# Designing a minibinder for a histidine-containing phosphotransfer protein

The target is a histidine-containing phosphotransfer protein from Mesangiospermae.

Target sequence: MALKALKSQLKAVLESLYTEGVLDHQFDQLQALQDANNPGFVVEVVTLFYEDTEKTLRELTKYLEQPIADNQRVDSYVHQLKGSSSSIGAQQIKLACIDFHQACLDNNKDGCLQALNKIKYEFYHLQSKFKTVIQ

Starting binder sequence: SREARIRALAREVASSRQIIRGIEEEAERLAREGGPEAEARLENALDQVRFLRRLLPRQEERLRRAQ

The two are predicted to dock like this:
């Protein structure tokens, strides 16, 4: 793929994600950290985010399937995911983590499940968009 | 060449360490500044450092394997 066409495709995908509110401008700040000595930096950070998020979603699903959830472990995973989502500008995932945390404080298991399902949807939506450009 | 690849990987590790150090220094400035705006920015910076520090073992392993 020609470099000019790849740059145009990336710009269009990012503009769509910003318009939808899926990304916030923390992602621009992440891109600004990349330099010539580390040309894969953004790709590696996003890859790490996806691998961590997949693991976190598996663990949260497992814990919410239990009759009595381990609130400390659930809260730890949700807090970590909120931080990593914020770091890359994954706005909808971050907001769903905030909802998840509040549902945990309220002892509202249905709310936790709803927030988890929202996180899963937003994660795979974002991943599919980035796969069309990064690969 | 093998040597060129090793040098490129080493530069990547050094760059990532410098990025993290820069964010840590910003966090130190924010902690000294104080106030609600600085505290919110400090929280974001600390979250970012915590997350990015998990990148280093992956880059370091790639360098180790190339050697």
């Amino acid at each position: 793929m020609a470099l000019k066409a790849l740059k145009s495709q990336l710009k269009a995908v990012l503009e769509s994600l910003y318009t939808e509110g899926v990304l916030d401008h923390q992602f621009d700040q992440l891109q600004a950290l990349q330099d010539a000595n580390n040309p894969g930096f953004v790709v590696e950070v996003v890859t790490l985010f996806y691998e961590d998020t997949e693991k976190t979603l598996r663990e949260l699903t497992k814990y919410l399937e239990q009759p009595i959830a381990d609130n400390q472990r659930v809260d730890s995973y949700v807090h970590q995911l909120k931080g990593s989502s914020s770091s890359i500008g994954a706005q909808q995932i971050k907001l769903a983590c905030i909802d998840f945390h509040q549902a945990c404080l309220d002892n509202n298991k249905d709310g936790c499940l709803q927030a988890l399902n929202k996180i899963k949807y937003e994660f795979y939506h974002l991943q599919s968009k980035f796969k069309t450009v990064i690969q | 060449s093998r040597e060129a690849r090793i040098r490129a990987l080493a530069r990547e590790v050094a760059s990532s360490r410098q990025i993290i150090r820069g964010i840590e220094e910003e966090a130190e400035r924010l902690a000294r500044e104080g106030g609600p705006e600085a505290e919110a920015r400090l929280e974001n910076a600390l979250d970012q450092v915590r997350f990015l520090r998990r990148l280093l073992p992956r880059q370091e392993e790639r360098l180790r394997r190339a050697q």

All structures and outcomes here are computed predictions, not measurements, and real binding may differ.

## Trial 1

Problem: Are the binder substitutions Ile19Leu, Gln48Trp and Arg54Gln a good or bad idea for binding?

Solution: A bad idea; predicted binding drops sharply, so the starting design remains the reference, the best design so far on which each trial builds. There, binder Ile19 rests against target Leu33 and Phe41, binder Arg54 forms a salt bridge with target Asp52, and binder Gln48 only grazes the surface. The variant cannot be placed reliably, so contacts cannot explain the loss.

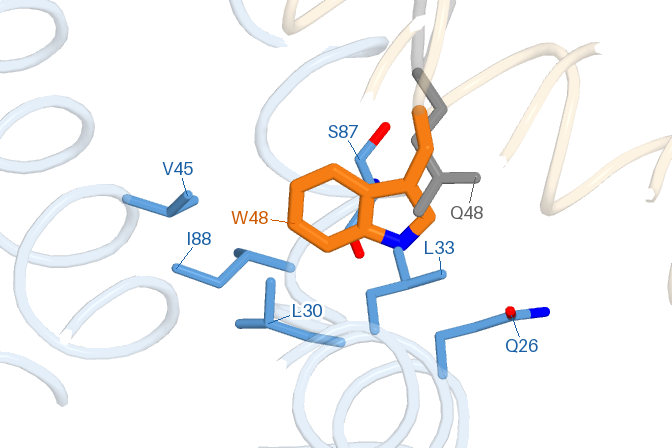
Gln48Trp near target Gln26, Leu33 and Ser87, with the old side chain in gray, the new one in orange and target residues in blue. In every panel, a dashed line is a polar contact in that particular model; the discussion ignores those that don't recur across predictions.

## Trial 2

Problem: Does the Ser16Asn variant lose or gain affinity relative to the reference?

Solution: It loses predicted affinity. In the binder's first helix, Asn16 keeps serine's hydrogen bond to target Asn38 and adds packing against target Phe41. However, its neighbors lose contacts with the target loop containing Asp35, Asn37 and Asn38, suggesting that a larger side chain unsettles the fit there.

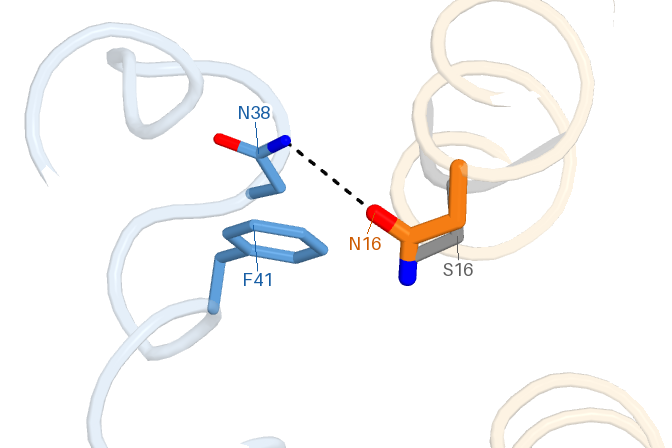
Ser16Asn beside target Asn38 and Phe41.

## Trial 3

Problem: Is the Gln48Arg variant predicted to be the better binder?

Solution: No, it is predicted to be comparable and is not kept. In the binder's second helix, arginine leans on target Ser87, which glutamine only brushes. Binder Asn44 gains a hydrogen bond to target Ser86 while binder Ser15 loses its bond to target Asp35, so gains and losses may cancel.

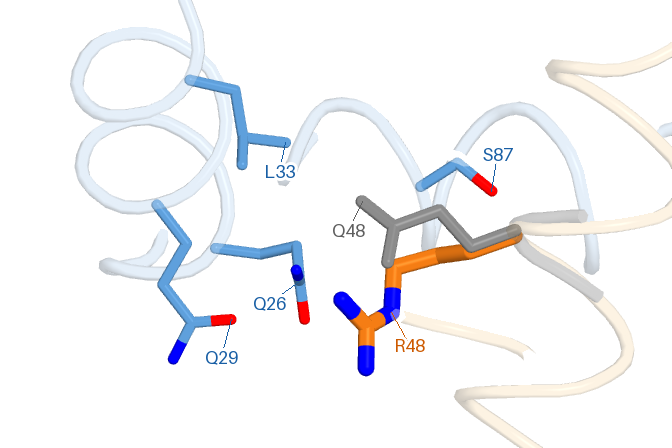
Gln48Arg with target Gln26, Gln29, Leu33 and Ser87.

## Trial 4

Problem: Is combining Ser16Asn, Glu39Asp and Asn44His a good or bad idea?

Solution: A bad idea; modelled binding drops. Binder His44 hydrogen-bonds to target Gln26 and Ser86, where asparagine makes little contact, and binder position 39 stays out of the interface. Yet the same loop contacts disappear as with Ser16Asn alone, and the histidine apparently cannot make up for that substitution.

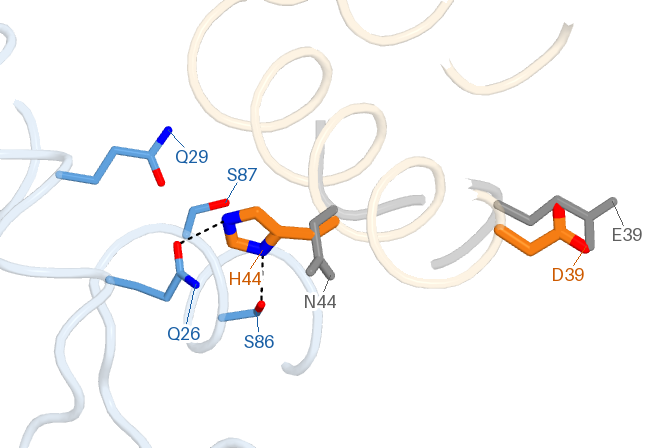
Asn44His and Glu39Asp, with target Gln26, Ser86 and Ser87.

## Trial 5

Problem: With Arg11Gln, Leu55Asn and Gln59Tyr, is affinity lost or gained?

Solution: Much of the predicted affinity is lost. Binder Gln11 nearly loses arginine's contact with target Asn37, binder Asn55 gives up leucine's packing on target Phe41, and binder Tyr59 lacks glutamine's hydrogen bond to target Glu44. The backbone bonds from binder Glu12 to the target loop also vanish. Any of these could contribute.

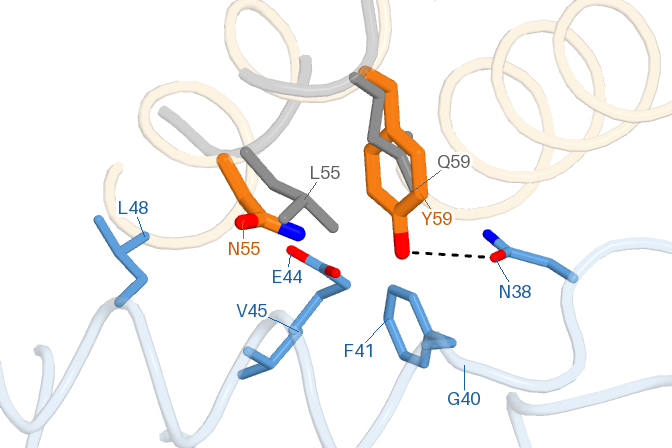
Leu55Asn and Gln59Tyr among target Asn38, Phe41, Glu44 and Leu48.

## Trial 6

Problem: Is Arg50Asp predicted to make a better binder?

Solution: No, predicted binding is about the same, and the reference stands. Neither side chain at this second-helix position engages the target consistently, which probably explains why reversing the charge is tolerated. Binder Asp47 gains a salt bridge with target Lys82 without evident benefit.

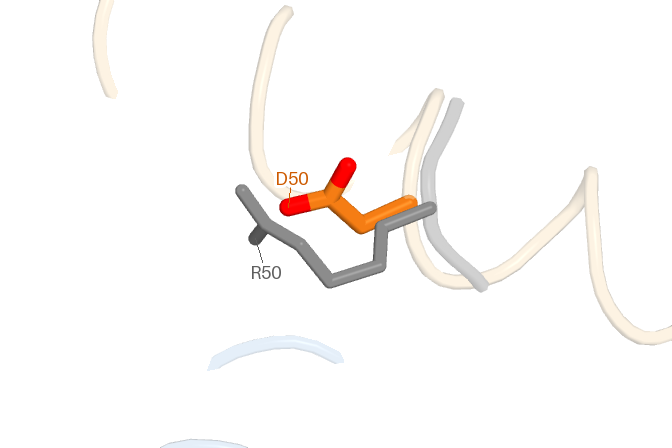
Arg50Asp, with no target residue near enough to be drawn.

## Trial 7

Problem: Ser16Gln, Ile19Tyr and Arg62Asn: good idea or bad idea?

Solution: Bad idea; computed binding falls steeply. Binder position 19 leaves target Phe41, and the tyrosine reaches target Gln26 and Ser87. Binder Gln16 loses serine's bond to target Asn38, and binder Asn62 offers target Glu44 a hydrogen bond in place of a salt bridge. The binder shifts and sheds loop contacts, perhaps to accommodate the bulkier first helix.

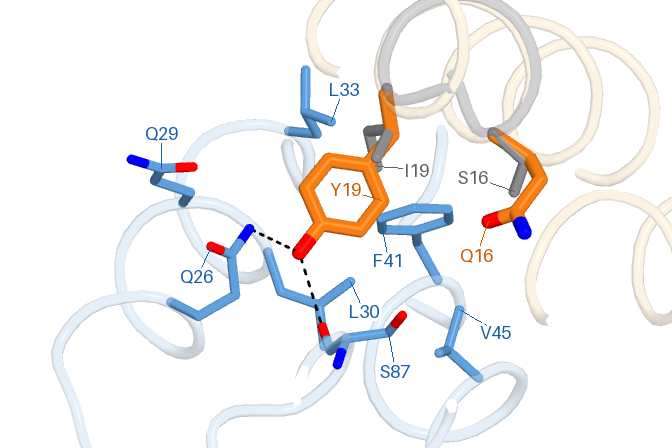
Ile19Tyr and Ser16Gln near target Gln26, Leu33, Phe41 and Ser87, with the old binder overlaid on the new pose.

## Trial 8

Problem: Does a variant with Ile19Leu, Leu52Asp and Arg62Ile gain or lose affinity?

Solution: It is predicted to lose a great deal. The binder docks differently: its positions 19 and 52 disengage, and its position 62 trades a salt bridge with target Glu44 for contact with target Leu33. In the reference, binder Leu52 covers target Phe41 and Val45, a hydrophobic patch likely to reject aspartate, though that substitution is not tested alone.

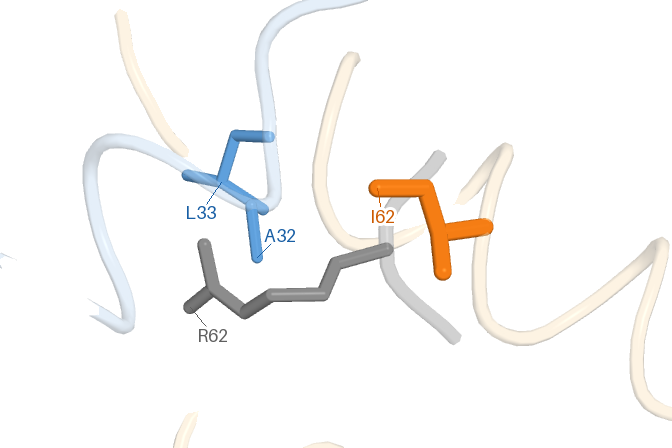
Arg62Ile near target Ala32 and Leu33, with the old binder overlaid on the new pose.

## Trial 9

Problem: Is the variant with Glu12Lys, Ser16Glu and Arg54Phe predicted to bind better?

Solution: No, it is predicted to be far worse. Binder Lys12 turns a like-charge encounter with target Glu44 into a salt bridge, but loses the backbone bonds to the loop. Binder Glu16 brings a new negative charge near that same glutamate, and binder Phe54 cannot pair with target Asp52. Repairing one charge mismatch does not appear to offset the rest.

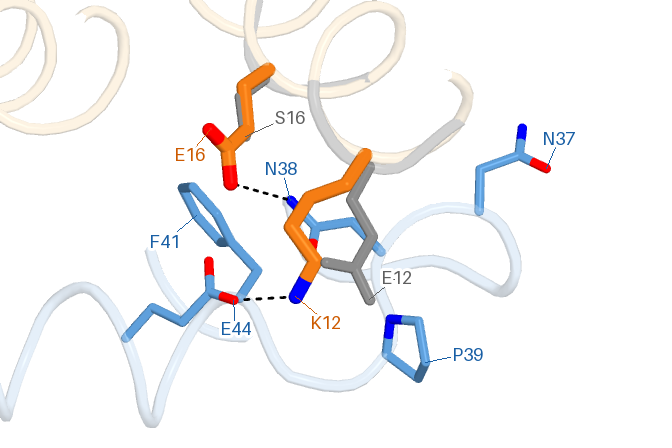
Glu12Lys and Ser16Glu beside target Asn37, Asn38, Phe41 and Glu44.

## Trial 10

Problem: Would Ser15Ile, Ile23Val and Asp47Asn be a good or bad idea?

Solution: A bad idea; expected binding is much weaker. Isoleucine removes the hydroxyl of binder Ser15, a hydrogen-bond partner of target Asp35. In the reference, binder Ile23 skims target Leu33 and binder Asp47 lies against target Gly83. No dependable arrangement emerges for the variant, leaving the cause open.

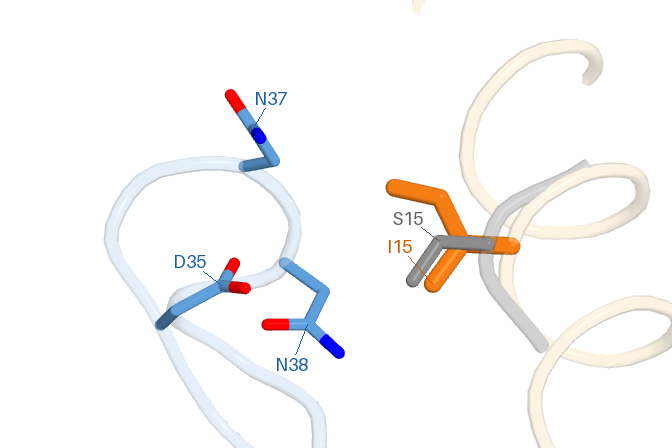
Ser15Ile next to target Asp35, Asn37 and Asn38.

## Trial 11

Problem: Does Leu52Tyr lower or raise affinity relative to the reference?

Solution: It lowers predicted affinity greatly. Leucine sits on target Phe41 and Val45, whereas tyrosine meets target Ser87 instead, and binder Glu12 and Ser15 lose their original hydrogen bonds to the loop. The patch seems to suit a compact hydrophobic side chain better than a long ring with a polar tip.

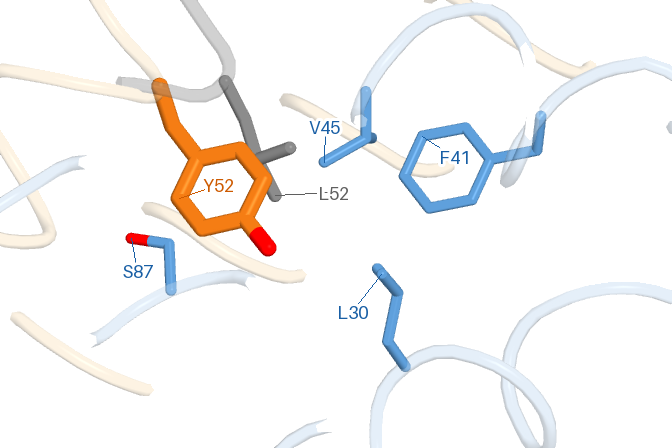
Leu52Tyr with target Leu30, Phe41, Val45 and Ser87.

## Trial 12

Problem: Are Gln48Met, Phe51Val and Arg58Pro predicted to improve the binder?

Solution: No, predicted binding is far worse, and the variant's placement is uncertain. In the reference, binder Gln48 makes little contact, binder Phe51 lies over target Val45, Leu48 and Phe49, and binder Arg58 pairs with target Glu51. Proline removes that charge and tends to break helices, and valine is a poor helix former, so the second helix may suffer.

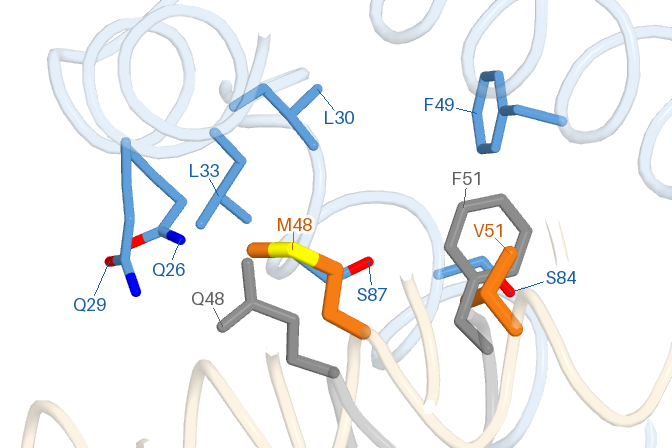
Phe51Val and Gln48Met near target Leu33, Phe49, Ser84 and Ser87.

## Trial 13

Problem: Glu12Ala, Val49Ile and Leu55His: good idea or bad idea?

Solution: Good idea; predicted affinity rises, and this variant becomes the reference. Binder Ala12 keeps the backbone hydrogen bonds to target Asn37 and Asn38 while removing a negative charge near target Glu44. Binder His55 retains leucine's packing, also touches target Val45, and hydrogen-bonds to target Glu44. Binder position 49 stays out of contact.

Binder Asp47 and Gln48 also gain backbone hydrogen bonds to target Ser87. A better match to target Glu44 is a plausible explanation, but this trial cannot divide the credit.

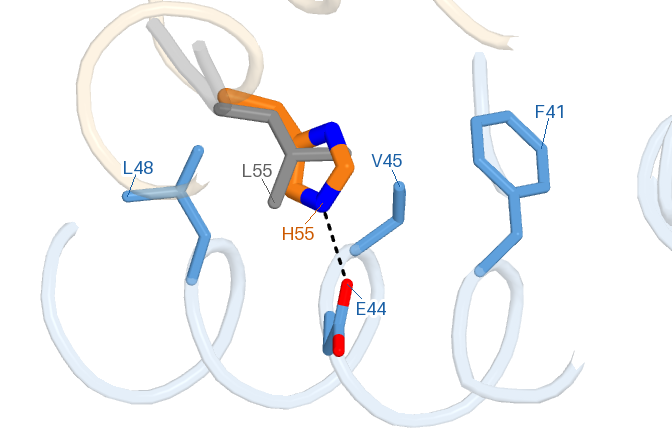
Leu55His among target Phe41, Glu44, Val45 and Leu48.

## Trial 14

Problem: Is affinity gained or lost with Asp47Glu, Arg54Glu and Arg62Ala?

Solution: It is lost, by a wide predicted margin. These binder positions give up their salt bridges to target Lys82, Asp52 and Glu44, respectively, and binder Glu54 now puts a like charge beside target Asp52. The acidic face of this target helix probably favors positive partners.

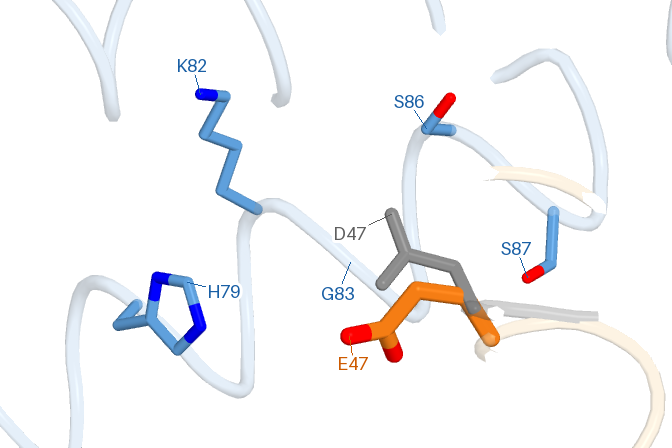
Asp47Glu beside target Lys82, Gly83 and Ser87.

## Trial 15

Problem: Is the variant with Ile19Tyr, Arg54Leu and Arg58Lys the better predicted binder?

Solution: No, it is predicted to be much worse. Binder Leu54 and Lys58 lose the arginines' salt bridges to target Asp52 and Glu51, even though lysine is still positive. As in trial 7, binder Tyr19 reaches target Gln26 and Ser87, the binder shifts, and loop bonds break. The repetition casts suspicion on tyrosine without isolating it.

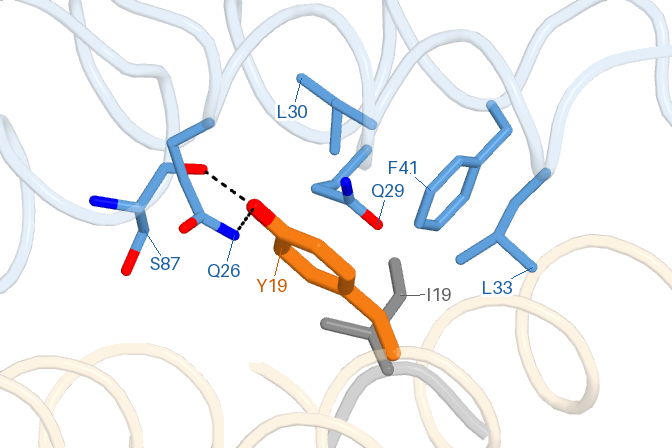
Ile19Tyr near target Gln26, Leu33, Phe41 and Ser87, with the old binder overlaid on the new pose.

## Trial 16

Problem: Is Ala12Asn a good or bad idea for binding?

Solution: A bad idea; modelled binding drops sharply. Alanine nestles against target Asn38 with its backbone bonded to the loop, whereas asparagine makes only glancing contact. Binder Ser16 also loses its bond to target Asn38. Size alone is an unlikely cause, since glutamate keeps these bonds; asparagine's shape or weaker helix preference may disturb the local fit.

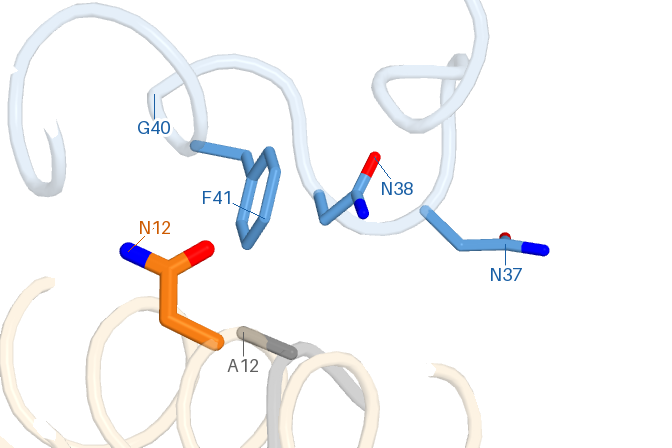
Ala12Asn with target Asn37, Asn38, Gly40 and Phe41.

## Trial 17

Problem: Does the His55Leu variant lose or gain affinity?

Solution: It loses predicted affinity, so histidine stays. Leucine still rests on target Phe41 and Glu44, but cannot hydrogen-bond to the glutamate and misses target Val45. This reversal isolates one part of trial 13 and shows that histidine contributes, probably because its ring offers both packing and a polar partner.

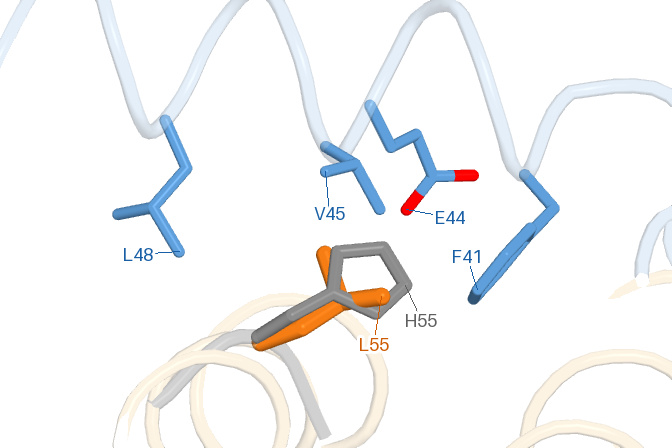
His55Leu among target Phe41, Glu44, Val45 and Leu48.

## Trial 18

Problem: Is the Phe51Leu variant predicted to be the better binder?

Solution: Yes, it is predicted to be better and becomes the reference. Phenylalanine touches target Val45, Leu48, Phe49, Ser84 and Ser87, of which leucine keeps only Val45. Binder Asp47 also loses its salt bridge to target Lys82. The contacts do not explain the gain, though a smaller hydrophobic side chain might fit with less strain.

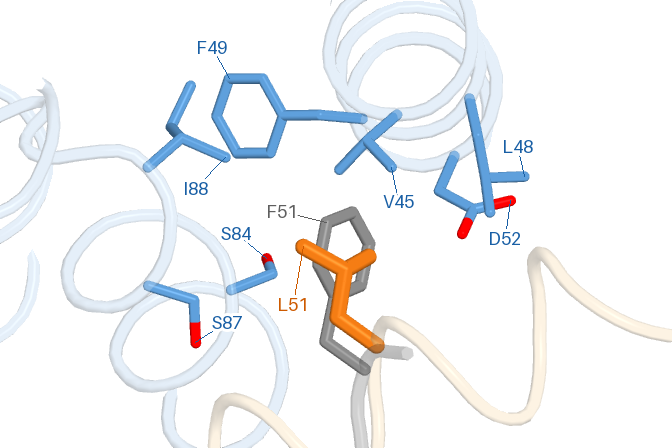
Phe51Leu near target Val45, Leu48, Phe49, Ser84 and Ser87.

## Trial 19

Problem: Are Arg11Gln, Leu51Phe and Arg54Gln together a good or bad idea?

Solution: A bad idea; predicted binding drops, and the reference stands. Binder Phe51 regains its broad contacts, while binder Gln11 hardly reaches target Asn37 and binder Gln54 loses the salt bridge to target Asp52. The result agrees with trial 18, although the lost arginines may share responsibility.

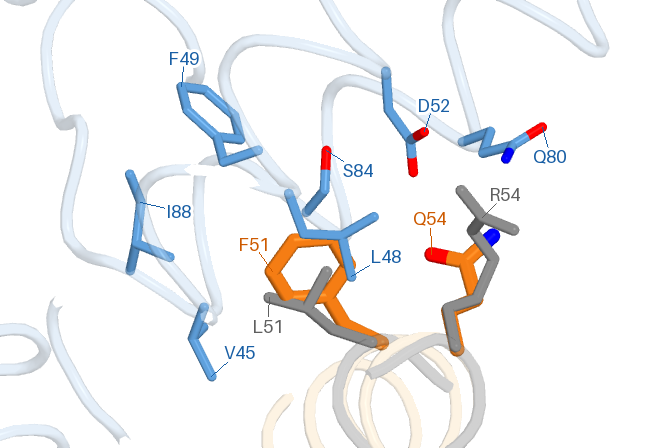
Leu51Phe and Arg54Gln with target Val45, Leu48, Phe49 and Asp52.

## The final design and what the target favors

The best design is that of trial 18, carrying Glu12Ala, Val49Ile, Phe51Leu and Leu55His. Its interface is modelled with confidence, and it is predicted to bind far better than the starting design.

Final binder sequence: SREARIRALARAVASSRQIIRGIEEEAERLAREGGPEAEARLENALDQIRLLRRHLPRQEERLRRAQ

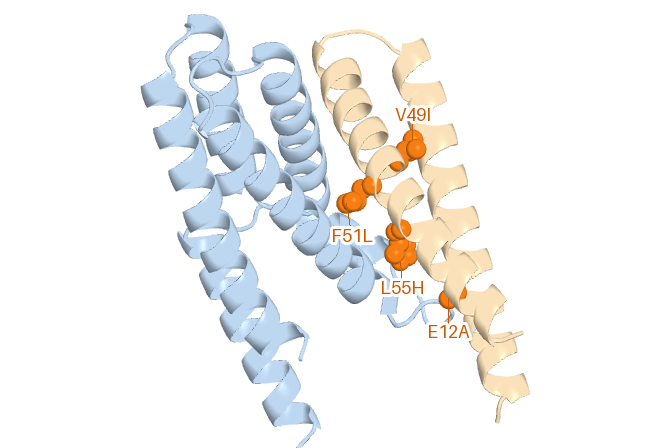
The final complex, with the target in pale blue, the binder in pale orange and side chains that differ from the start as orange spheres.

Against the target loop from Asp35 to Asn38, the predictions favor small residues on the binder's first helix: Ala12 bonding through its backbone, with Ser15 and Ser16 adding hydrogen bonds. Asparagine at binder position 12 or 16 is enough to weaken predicted binding.

Over target Leu33, Phe41 and Val45, they favor medium-sized aliphatic side chains, supplied by binder Ile19, Leu51 and Leu52. Leucine is preferred to phenylalanine at binder position 51 and to tyrosine at 52. At the edge of this patch, binder His55 combines packing with a hydrogen bond to target Glu44.

Along the target's acidic helix, they favor keeping binder Arg54, Arg58 and Arg62 opposite target Asp52, Glu51 and Glu44, respectively, though this evidence comes from combined substitutions. Overall, the predictions argue against placing negative charges opposite that helix, crowding the hydrophobic patch, or adding contacts at the expense of the backbone bonds to the target loop.